Changes to a minibinder against an OmpR/PhoB-type domain-containing protein

Target, from Coriobacteriia: MRTNRTNIAITPAEAAELSSALFSSGSAAALELAPVFADIASGRLTAIELAVAGSQTSAAAEPIVIDGLAIDLASRTVKVSGAPVSLTPKEFDILAFLASNRGTVFSKEEIYRAVWQDEYLLDDSNIMAFVRKIRKKIEPEPDNPRYLLTVWGVGYKMAE

Starting binder, 64 residues: NDADEVARIFREVLPRMGKRFEVAFENPDFVVYELNLANGYIQIFERKDGSVFDLKMRLRFPRQ

Predicted starting complex, target first:
Amino acid sequence: MRTNRTNIAITPAEAAELSSALFSSGSAAALELAPVFADIASGRLTAIELAVAGSQTSAAAEPIVIDGLAIDLASRTVKVSGAPVSLTPKEFDILAFLASNRGTVFSKEEIYRAVWQDEYLLDDSNIMAFVRKIRKKIEPEPDNPRYLLTVWGVGYKMAE
Amino acid sequence: NDADEVARIFREVLPRMGKRFEVAFENPDFVVYELNLANGYIQIFERKDGSVFDLKMRLRFPRQ
Repeated sequence: MRTNRTNIAITPAEAAELSSALFSSGSAAALELAPVFADIASGRLTAIELAVAGSQTSAAAEPIVIDGLAIDLASRTVKVSGAPVSLTPKEFDILAFLASNRGTVFSKEEIYRAVWQDEYLLDDSNIMAFVRKIRKKIEPEPDNPRYLLTVWGVGYKMAE
Repeated sequence: NDADEVARIFREVLPRMGKRFEVAFENPDFVVYELNLANGYIQIFERKDGSVFDLKMRLRFPRQ
């Protein structure tokens, strides 16, 4: 019995089929990648390591809208009742994270880890200060928030 | 977009060859779909809205 979950390799013949399918595309990345797989199929190239970055970082994205708050992830813009609001990059990243997961409560540590992915310093004391600054900019009444809510003893969430 | 189209082609073609992507990682922001092969891997990084923002691969082939 064969129980190998990694036993299936892409063969040169399969690379040729991938090349053909990629050449059929109108996408610039597909057309650049297609000759790479053709070279694999012919044996001119025996190894690859590469990445294809998306040119559309949330262009299928609809703005996230919660009453008067609108967050456009692609342009990194925020509007409140149609008026633009200026956030620092970290303020925007926190707001975008919570809004993309609205209704879910996240602890300060979870927010920190989600937004500072490459950081190794675990010091989440700054999250409360960031939340306060965001509220001053987006909340009609920052001391009585309607969008960015505290769940005492647990963390923060974006209203549904 | 460029990464979406490449991912679409791979997800269309590779299953016909018996090669199926599986979820390797998921967090609130995105999912990683991975094809783990004897000669490498292909990973598709997809946001929760369905857009692909990265596609990574490492493949090795024997010489003829």

The binder's helix lies against a largely nonpolar target surface that includes Leu18, Leu22, Ala29 and Phe37. Its fourth strand pairs with the target backbone from Thr46 to Gly54, and its loops meet target Asn7 to Ile10. All structures and shifts in binding are computed, and none is confirmed by measurement. Each step changes the template, meaning the best design so far.

The first step combines Ile9→Lys in the helix, Pro28→Ala in a loop and Met57→Asn in the fourth strand, and is predicted to hurt binding. The variant has no reliable pose. In the template, Ile9 rests on target Ala21 and Leu22, Met57 on target Phe37, Ile48 and Leu50, and Pro28 makes no lasting contact. Polar groups plausibly suit neither greasy patch, though the changes cannot be separated. The starting design stays.

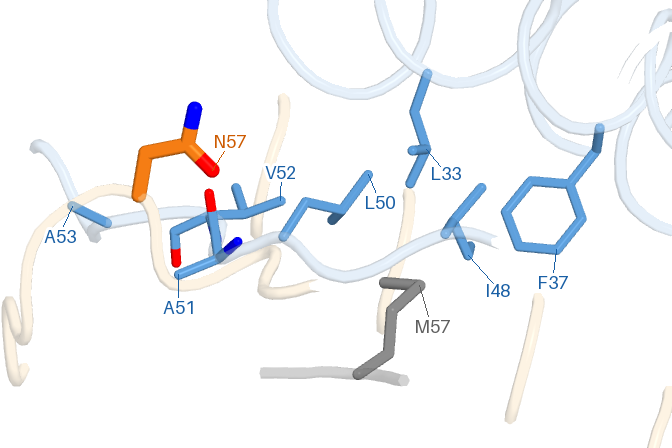
Met57→Asn laid onto the earlier pose near target Phe37, Ile48 and Leu50, with the old side chain gray, the new one orange and target residues blue. Dashes in these pictures mark polar contacts in a single prediction; a bond that most other predictions lack is treated as absent in the text.

The Val6→Leu, Lys56→Arg variant is predicted to bind the target better. On the helix, Leu6 keeps valine's contacts with target Ala29 and Ala30 and also reaches Leu33 and Val52. On the fourth strand, Arg56 settles against target Ala51, which lysine only grazes. Fuller nonpolar packing may outweigh a few contacts lost elsewhere. Both changes enter the template.

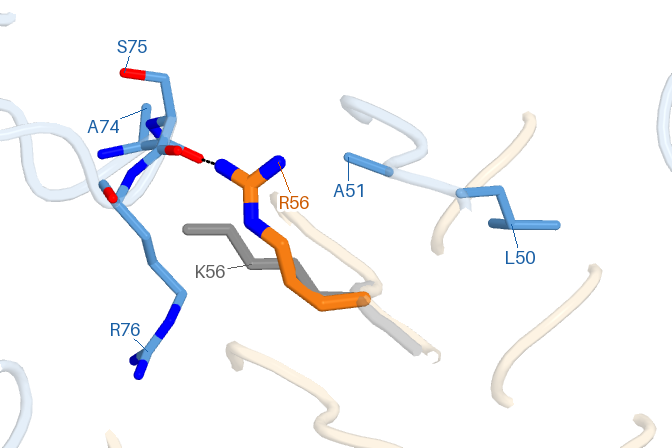
Lys56→Arg near target Leu50 and Ala51, with the old binder laid onto the new pose.

With Met17→Gln in the helix and Arg60→His in the fourth strand, the binder likely ranks below the template, and both are dropped. No dependable pose emerges. Met17 normally lies against target Glu14 and Glu17, while Arg60 only brushes target Thr46 and Ala47. Losing methionine's packing or a positive charge could matter, but the cause is unresolved.

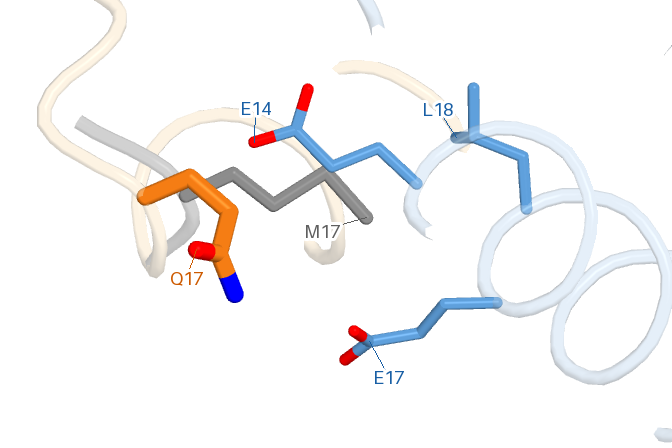
Met17→Gln laid onto the earlier pose beside target Glu14, Glu17 and Leu18.

With Asp54→Leu alone in the fourth strand, the binder is expected to outbind the template. Both side chains only skim target Val52 to Gly54, so direct contacts explain little. Binder Phe10 gains target Leu33, while binder Ile9 loses target Ala21. Leucine may help by removing a charge beside a nonpolar stretch or by favoring the strand conformation. It is carried forward.

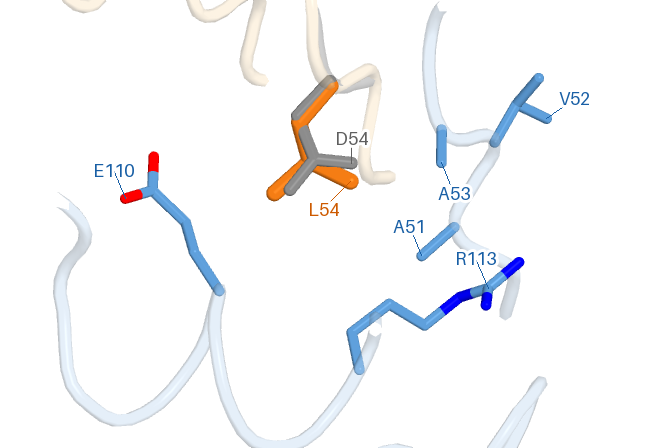
Asp54→Leu near target Ala51, Val52 and Ala53, with the old binder laid onto the new pose.

Next come Asp2→Pro, Asn36→Lys and Tyr41→Trp, which together are predicted to help binding. Position 2 moves from target Ala29 to Val52, and proline is often comfortable at the start of a helix. On the third strand, Trp41 reaches target Gln117, where tyrosine has no steady partner. Lys36, on the second strand, makes no consistent contact. All three are kept, with the credit undivided.

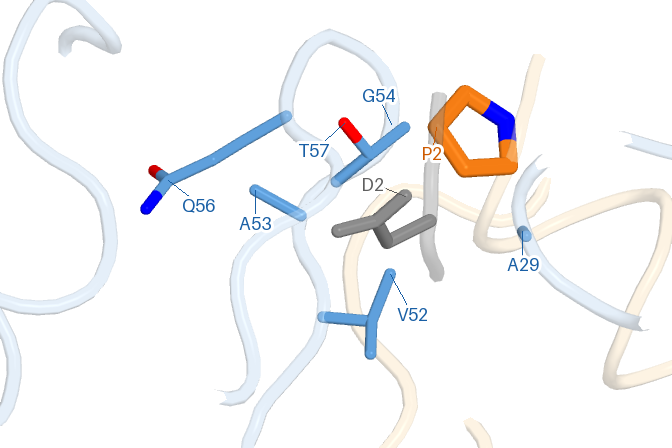
Asp2→Pro near target Ala29, Val52 and Gly54.

The Phe25→Tyr, Phe30→Leu, Arg56→Lys variant, altered across the sheet, is predicted to bind about as well as the template. Tyr25 adds a hydrogen bond to target Glu110, and Leu30 keeps phenylalanine's contact with that residue while adding target Phe106. Lys56 extends arginine's backbone bonding at target Ala114 to Arg113 and Trp116. Losses elsewhere, including binder Phe10 against target Leu33, may cancel these gains. The template is unchanged.

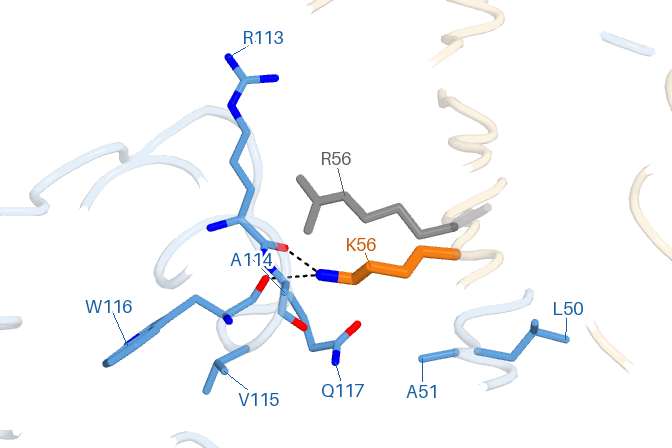
Arg56→Lys near target Ala51, Arg113, Ala114 and Trp116.

With Glu5→Leu in the helix, Leu37→Arg in the second strand and Leu54→Tyr in the fourth, the binder likely ranks far below the template. Leucine cannot make Glu5's hydrogen bond to target Ser27. Arg37 bonds to the target backbone but puts a charge against Ile8 and Ile10, where leucine is a natural fit. Tyr54 trades target Ala114 for a broader patch including Ala51 and Phe97, while binder Leu6 loses target Ala29 and Val52. The new contacts apparently do not repay the losses, and nothing is kept.

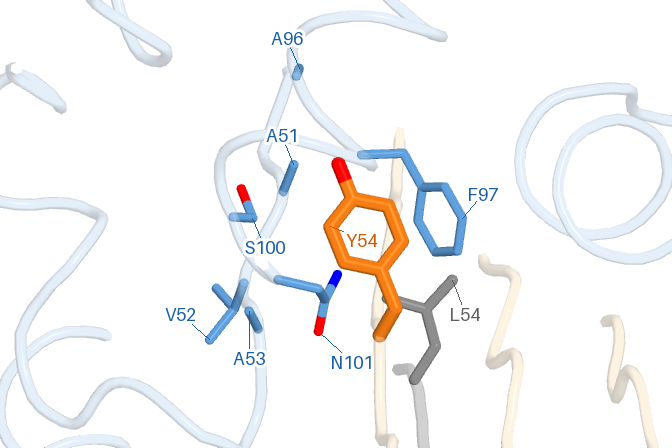
Leu54→Tyr near target Ala51, Val52, Ala53 and Phe97.

With Met57→Trp in the fourth strand and Arg63→Leu in the tail, the binder is expected to underperform the template by a wide margin, and both are discarded. The model finds no convincing pose. Arg63 ordinarily touches target Thr46, while Met57 fits among target Phe37, Ile48 and Leu50. Tryptophan may be too bulky there, as asparagine may be too short and polar, though neither is tested alone.

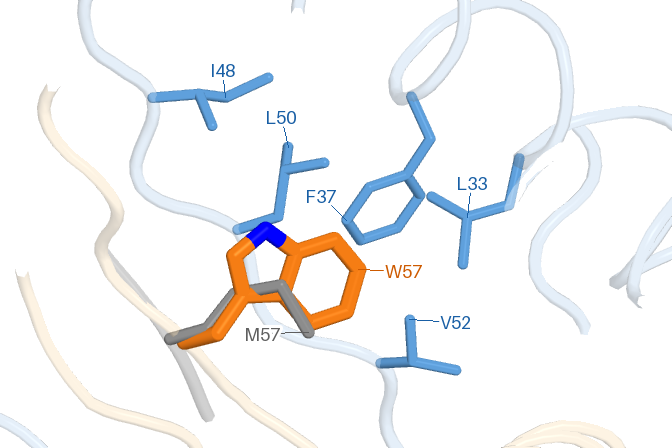
Met57→Trp among target Leu33, Phe37, Ile48 and Leu50.

Phe45→Tyr, on the third strand, is predicted neither to help nor to hurt binding. Phenylalanine lies against target Arg113 and Ala114, whereas tyrosine only brushes Arg113, and a few loop contacts also lapse. This patch seems to contribute little in the current pose. Phe45 stays.

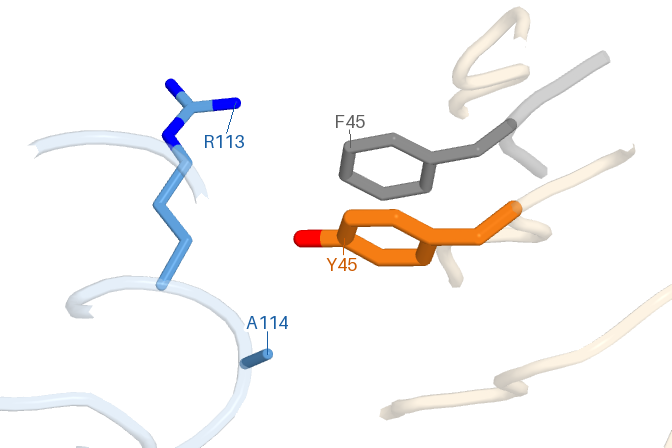
Phe45→Tyr beside target Arg113 and Ala114.

The Phe10→Tyr, Phe30→Arg variant is predicted to bind worse. In the helix, Phe10 nestles against target Leu18, Leu33 and Phe37, but tyrosine hardly reaches the latter two, perhaps because its hydroxyl is costly to bury. The pose shifts, and Arg30 on the second strand leaves target Glu110 for a salt bridge with Glu62. Neither change is adopted.

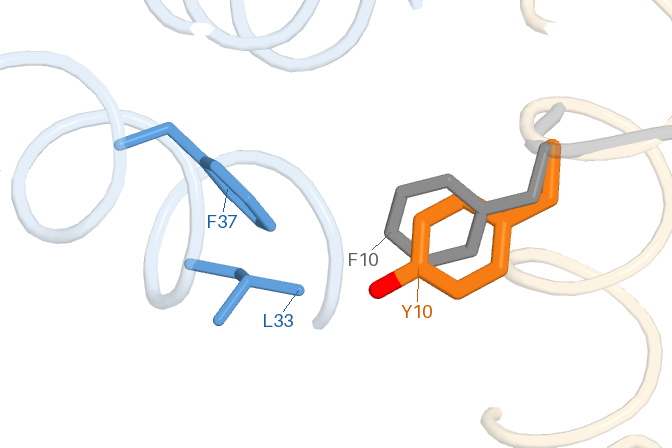
Phe10→Tyr beside target Leu33 and Phe37, with the old binder laid onto the new pose.

With Leu6→Val in the helix, Ala38→Gly in a loop and Leu54→Val in the fourth strand, the binder likely ranks far below the template. The shorter Val6 touches target Leu22 but gives up Leu33 and Val52. Gly38 loses alanine's packing on target Asn7 and Ala9 and its backbone bond to Ile8. The pose moves, taking position 54 from target Ala114 to Glu62. Trimming these side chains may loosen the fit, and the template stands.

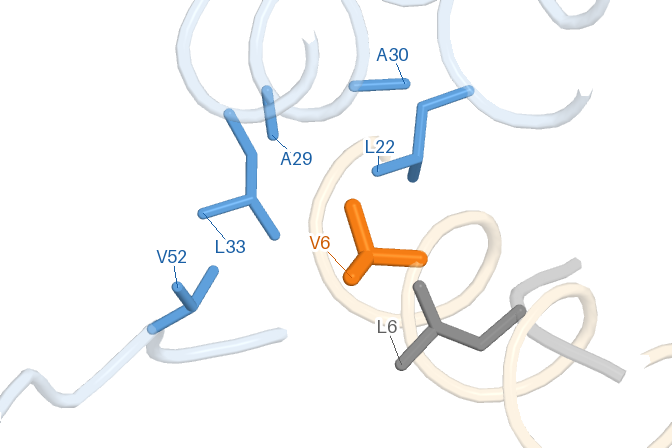
Leu6→Val near target Leu22, Ala29, Ala30, Leu33 and Val52.

With Asn1→Gln at the N-terminus and Ala38→Gly, the binder is again expected to fall far short of the template. Gln1 loses asparagine's contact with target Gly54. Gly38 once more lets go of target Asn7 to Ala9, neighboring binder Leu37 loses target Ile10, and the pose shifts. Glycine, common to both steps, is the likelier cause, perhaps because it makes the loop too flexible. Both changes are dropped.

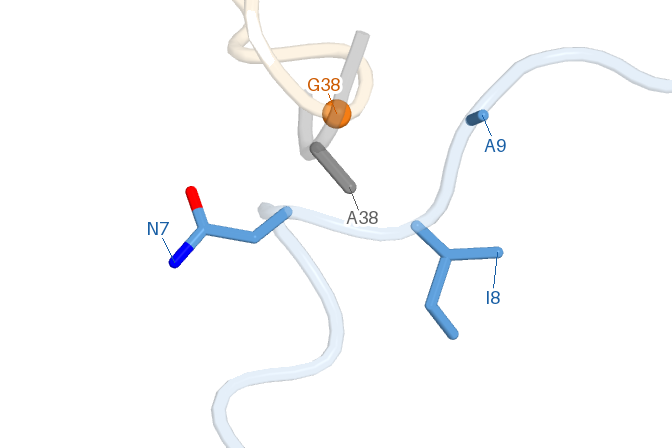
Ala38→Gly beside target Asn7, Ile8 and Ala9, with the old binder laid onto the new pose.

The combination of Ala3→His in the helix, Ala38→Trp in the loop and Arg58→Met in the fourth strand is predicted to hurt binding severely. No trustworthy pose results. Large rings replace alanines that sit close against target Val52 and against target Asn7 and Ala9, and methionine cannot keep Arg58's salt bridge with target Glu49. Crowding or the lost charge could be responsible. None is retained.

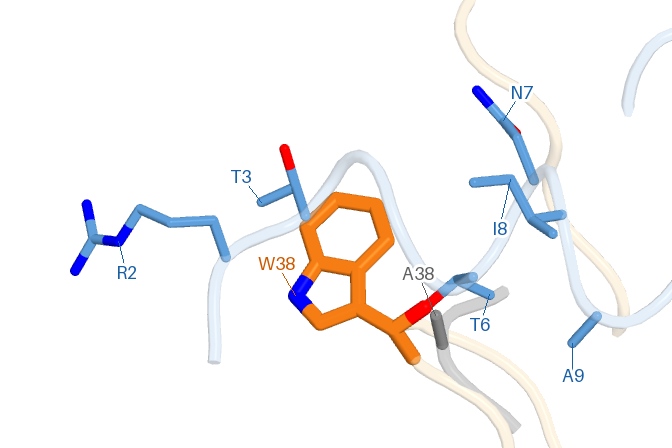
Ala38→Trp near target Asn7, Ile8 and Ala9.

The Lys19→Arg, Ala24→Tyr, Phe61→Ala variant is predicted to bind worse and is set aside. In the loop after the helix, Arg19 preserves lysine's salt bridge with target Glu14. Tyr24, on the first strand, merely grazes target Arg113. The clearest loss is in the tail, where Ala61 gives up phenylalanine's packing on target Ile10, Ile40 and Thr46 and its backbone bond to Thr46. That emptied space is a plausible cause.

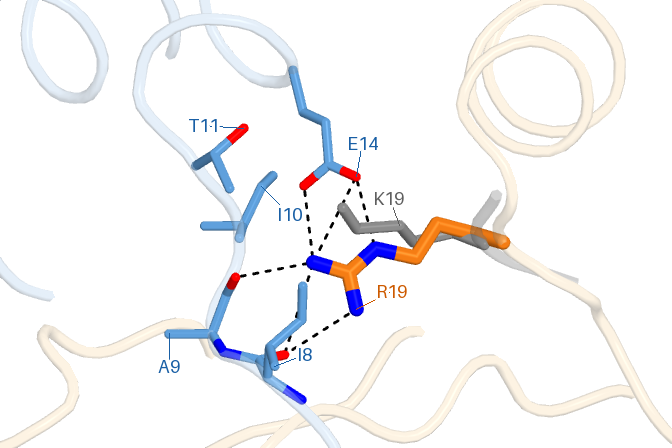
Lys19→Arg near target Ile8, Ala9 and Glu14, with the old binder laid onto the new pose.

With Met17→Leu in the helix, the binder likely ranks alongside the template. Leucine keeps methionine's contact with target Glu14 but not with Glu17, so a nonpolar side chain of similar size appears sufficient here. Met17 remains.

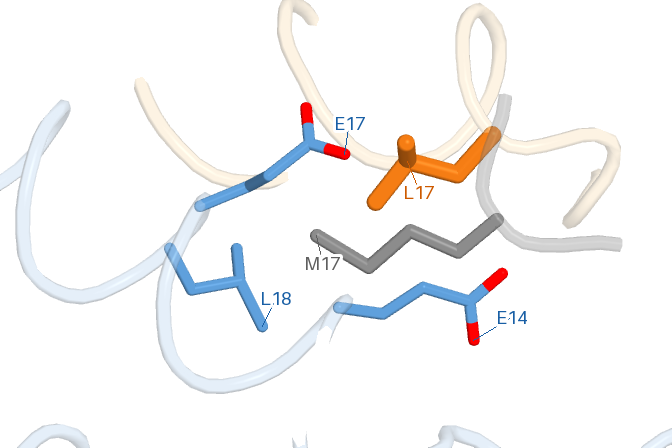
Met17→Leu beside target Glu14, Glu17 and Leu18.

With Ile9→Val in the helix and Phe25→Tyr and Asn27→Asp in the first strand, the binder is expected to outbind the template. The pose shifts, and the sheet now meets target Pro63 and Val65, with binder Phe30 leaving target Glu110. Tyr25 lies on target Val65, Gly68 and Ala70, where phenylalanine had only grazed Glu109. Asp27 forms a salt bridge with target Lys79 that neutral asparagine cannot, and binder Asp29 joins it. Val9 keeps target Leu22 and exchanges Ser25 for Ala21. Tyr25 brought no net gain with its earlier companions, so any benefit from it may depend on this setting. All three enter the template.

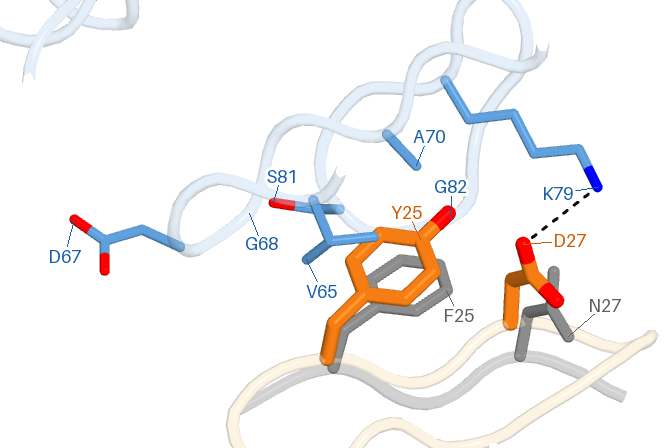
Phe25→Tyr and Asn27→Asp near target Val65, Gly68, Ala70 and Lys79, with the old binder laid onto the new pose.

Ala38→Asn in the loop is predicted neither to help nor to hurt binding. Asparagine swaps alanine's contact with target Ala9 for Asn7 and Ile8 and restores the backbone bond to Ile8. Alongside the glycine and tryptophan variants, this suggests that the position suits a modest side chain. Ala38 stays.

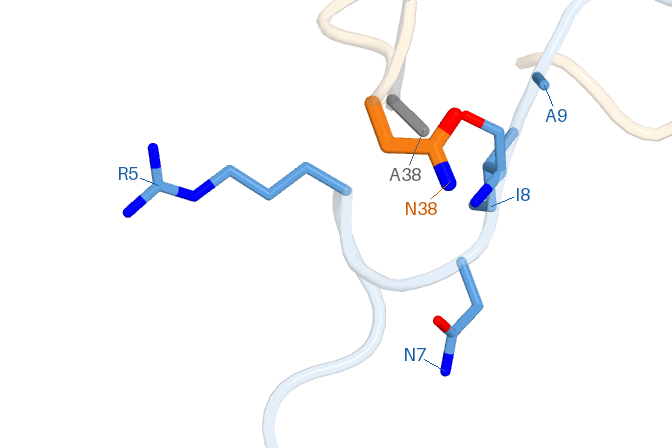
Ala38→Asn near target Asn7, Ile8 and Ala9.

The Met17→Gln, Asn39→Gly, Phe61→Met variant is predicted to bind far worse and is not kept. In the tail, Met61 retains phenylalanine's contacts, while Gln17 in the helix loses target Glu17. Gly39 in the loop forfeits both packing on target Ala9 and asparagine's hydrogen bond to the Ile10 backbone, and binder Glu5 loses target Ser27. The loosened loop is a reasonable suspect, but Gln17 has now appeared in two variants predicted to be weaker.

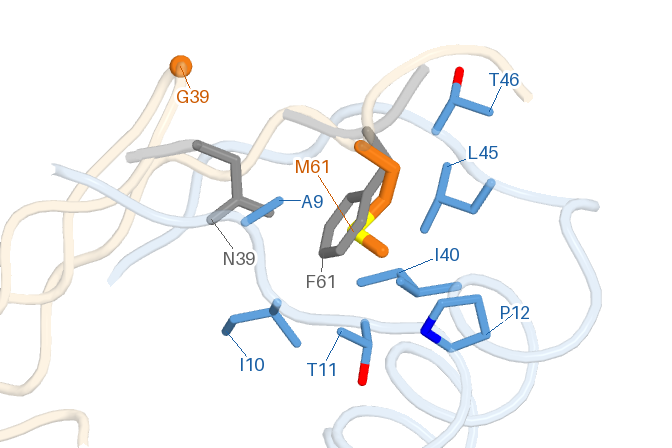
Phe61→Met and Asn39→Gly near target Ala9, Ile10, Ile40 and Thr46.

With Glu22→Gln in the first strand, Arg56→Glu in the fourth and Phe61→Trp in the tail, the binder likely ranks alongside the template. Gln22 loses the salt bridge to target Arg5. Glu56 still touches target Ala51 but lacks arginine's bonds to the Glu62 and Pro63 backbone. Trp61 keeps phenylalanine's contacts, adds target Ala47 and Ile48, and bonds to the Ile10 backbone. Gains and losses may offset each other, and the template is retained.

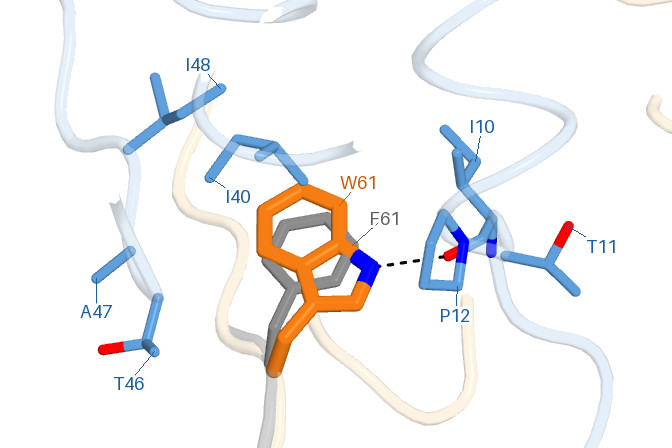
Phe61→Trp among target Ile10, Ile40, Thr46, Ala47 and Ile48.

The best design overall is the template from the sixteenth step, predicted to bind far better than the start and with a confidently modelled interface. It carries Asp2→Pro, Val6→Leu, Ile9→Val, Phe25→Tyr, Asn27→Asp, Asn36→Lys, Tyr41→Trp, Asp54→Leu and Lys56→Arg.

Final binder: NPADELARVFREVLPRMGKRFEVAYEDPDFVVYELKLANGWIQIFERKDGSVFLLRMRLRFPRQ

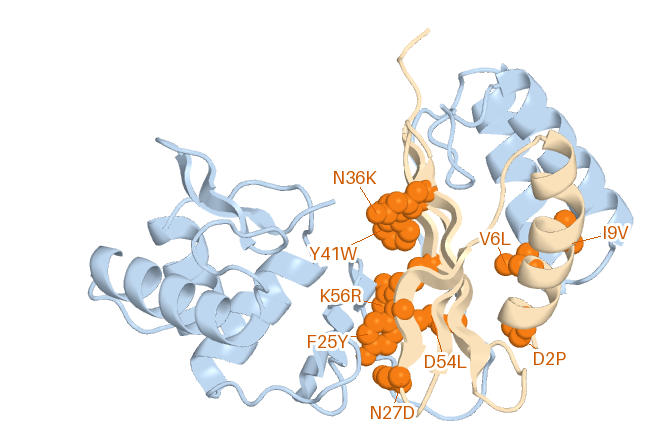
The final complex, with the target pale blue, the binder pale orange and side chains that differ from the start as orange spheres.

For this target, the predictions favor a nonpolar core beside a strand paired with target Thr46 to Gly54. Binder Leu6, Val9 and Phe10 cover the target's helical surface around Leu18, Leu22, Leu33 and Phe37. Met57 and Leu59 pack beside the paired strand, and position 61 appears to need a large hydrophobic side chain against target Ile10 and Ile40. Leucine is preferred to aspartate at binder position 54, the only gain traced to a single change. Methionine or leucine serves at 17, and alanine or asparagine at 38.

Around that core, the favored design pairs binder Lys19 with target Glu14, Arg58 with target Glu49, and Asp27 and Asp29 with target Lys79. Its Glu5 and Asn39 supply hydrogen bonds, and its Tyr25 covers target Val65, although the sheet's contacts vary between poses and are less certain. The predictions, mostly from combined changes, argue against glycine at binder 38 or 39, tryptophan at 38 or 57, alanine at 61, and added polarity at 9, 10, 17, 37 or 57.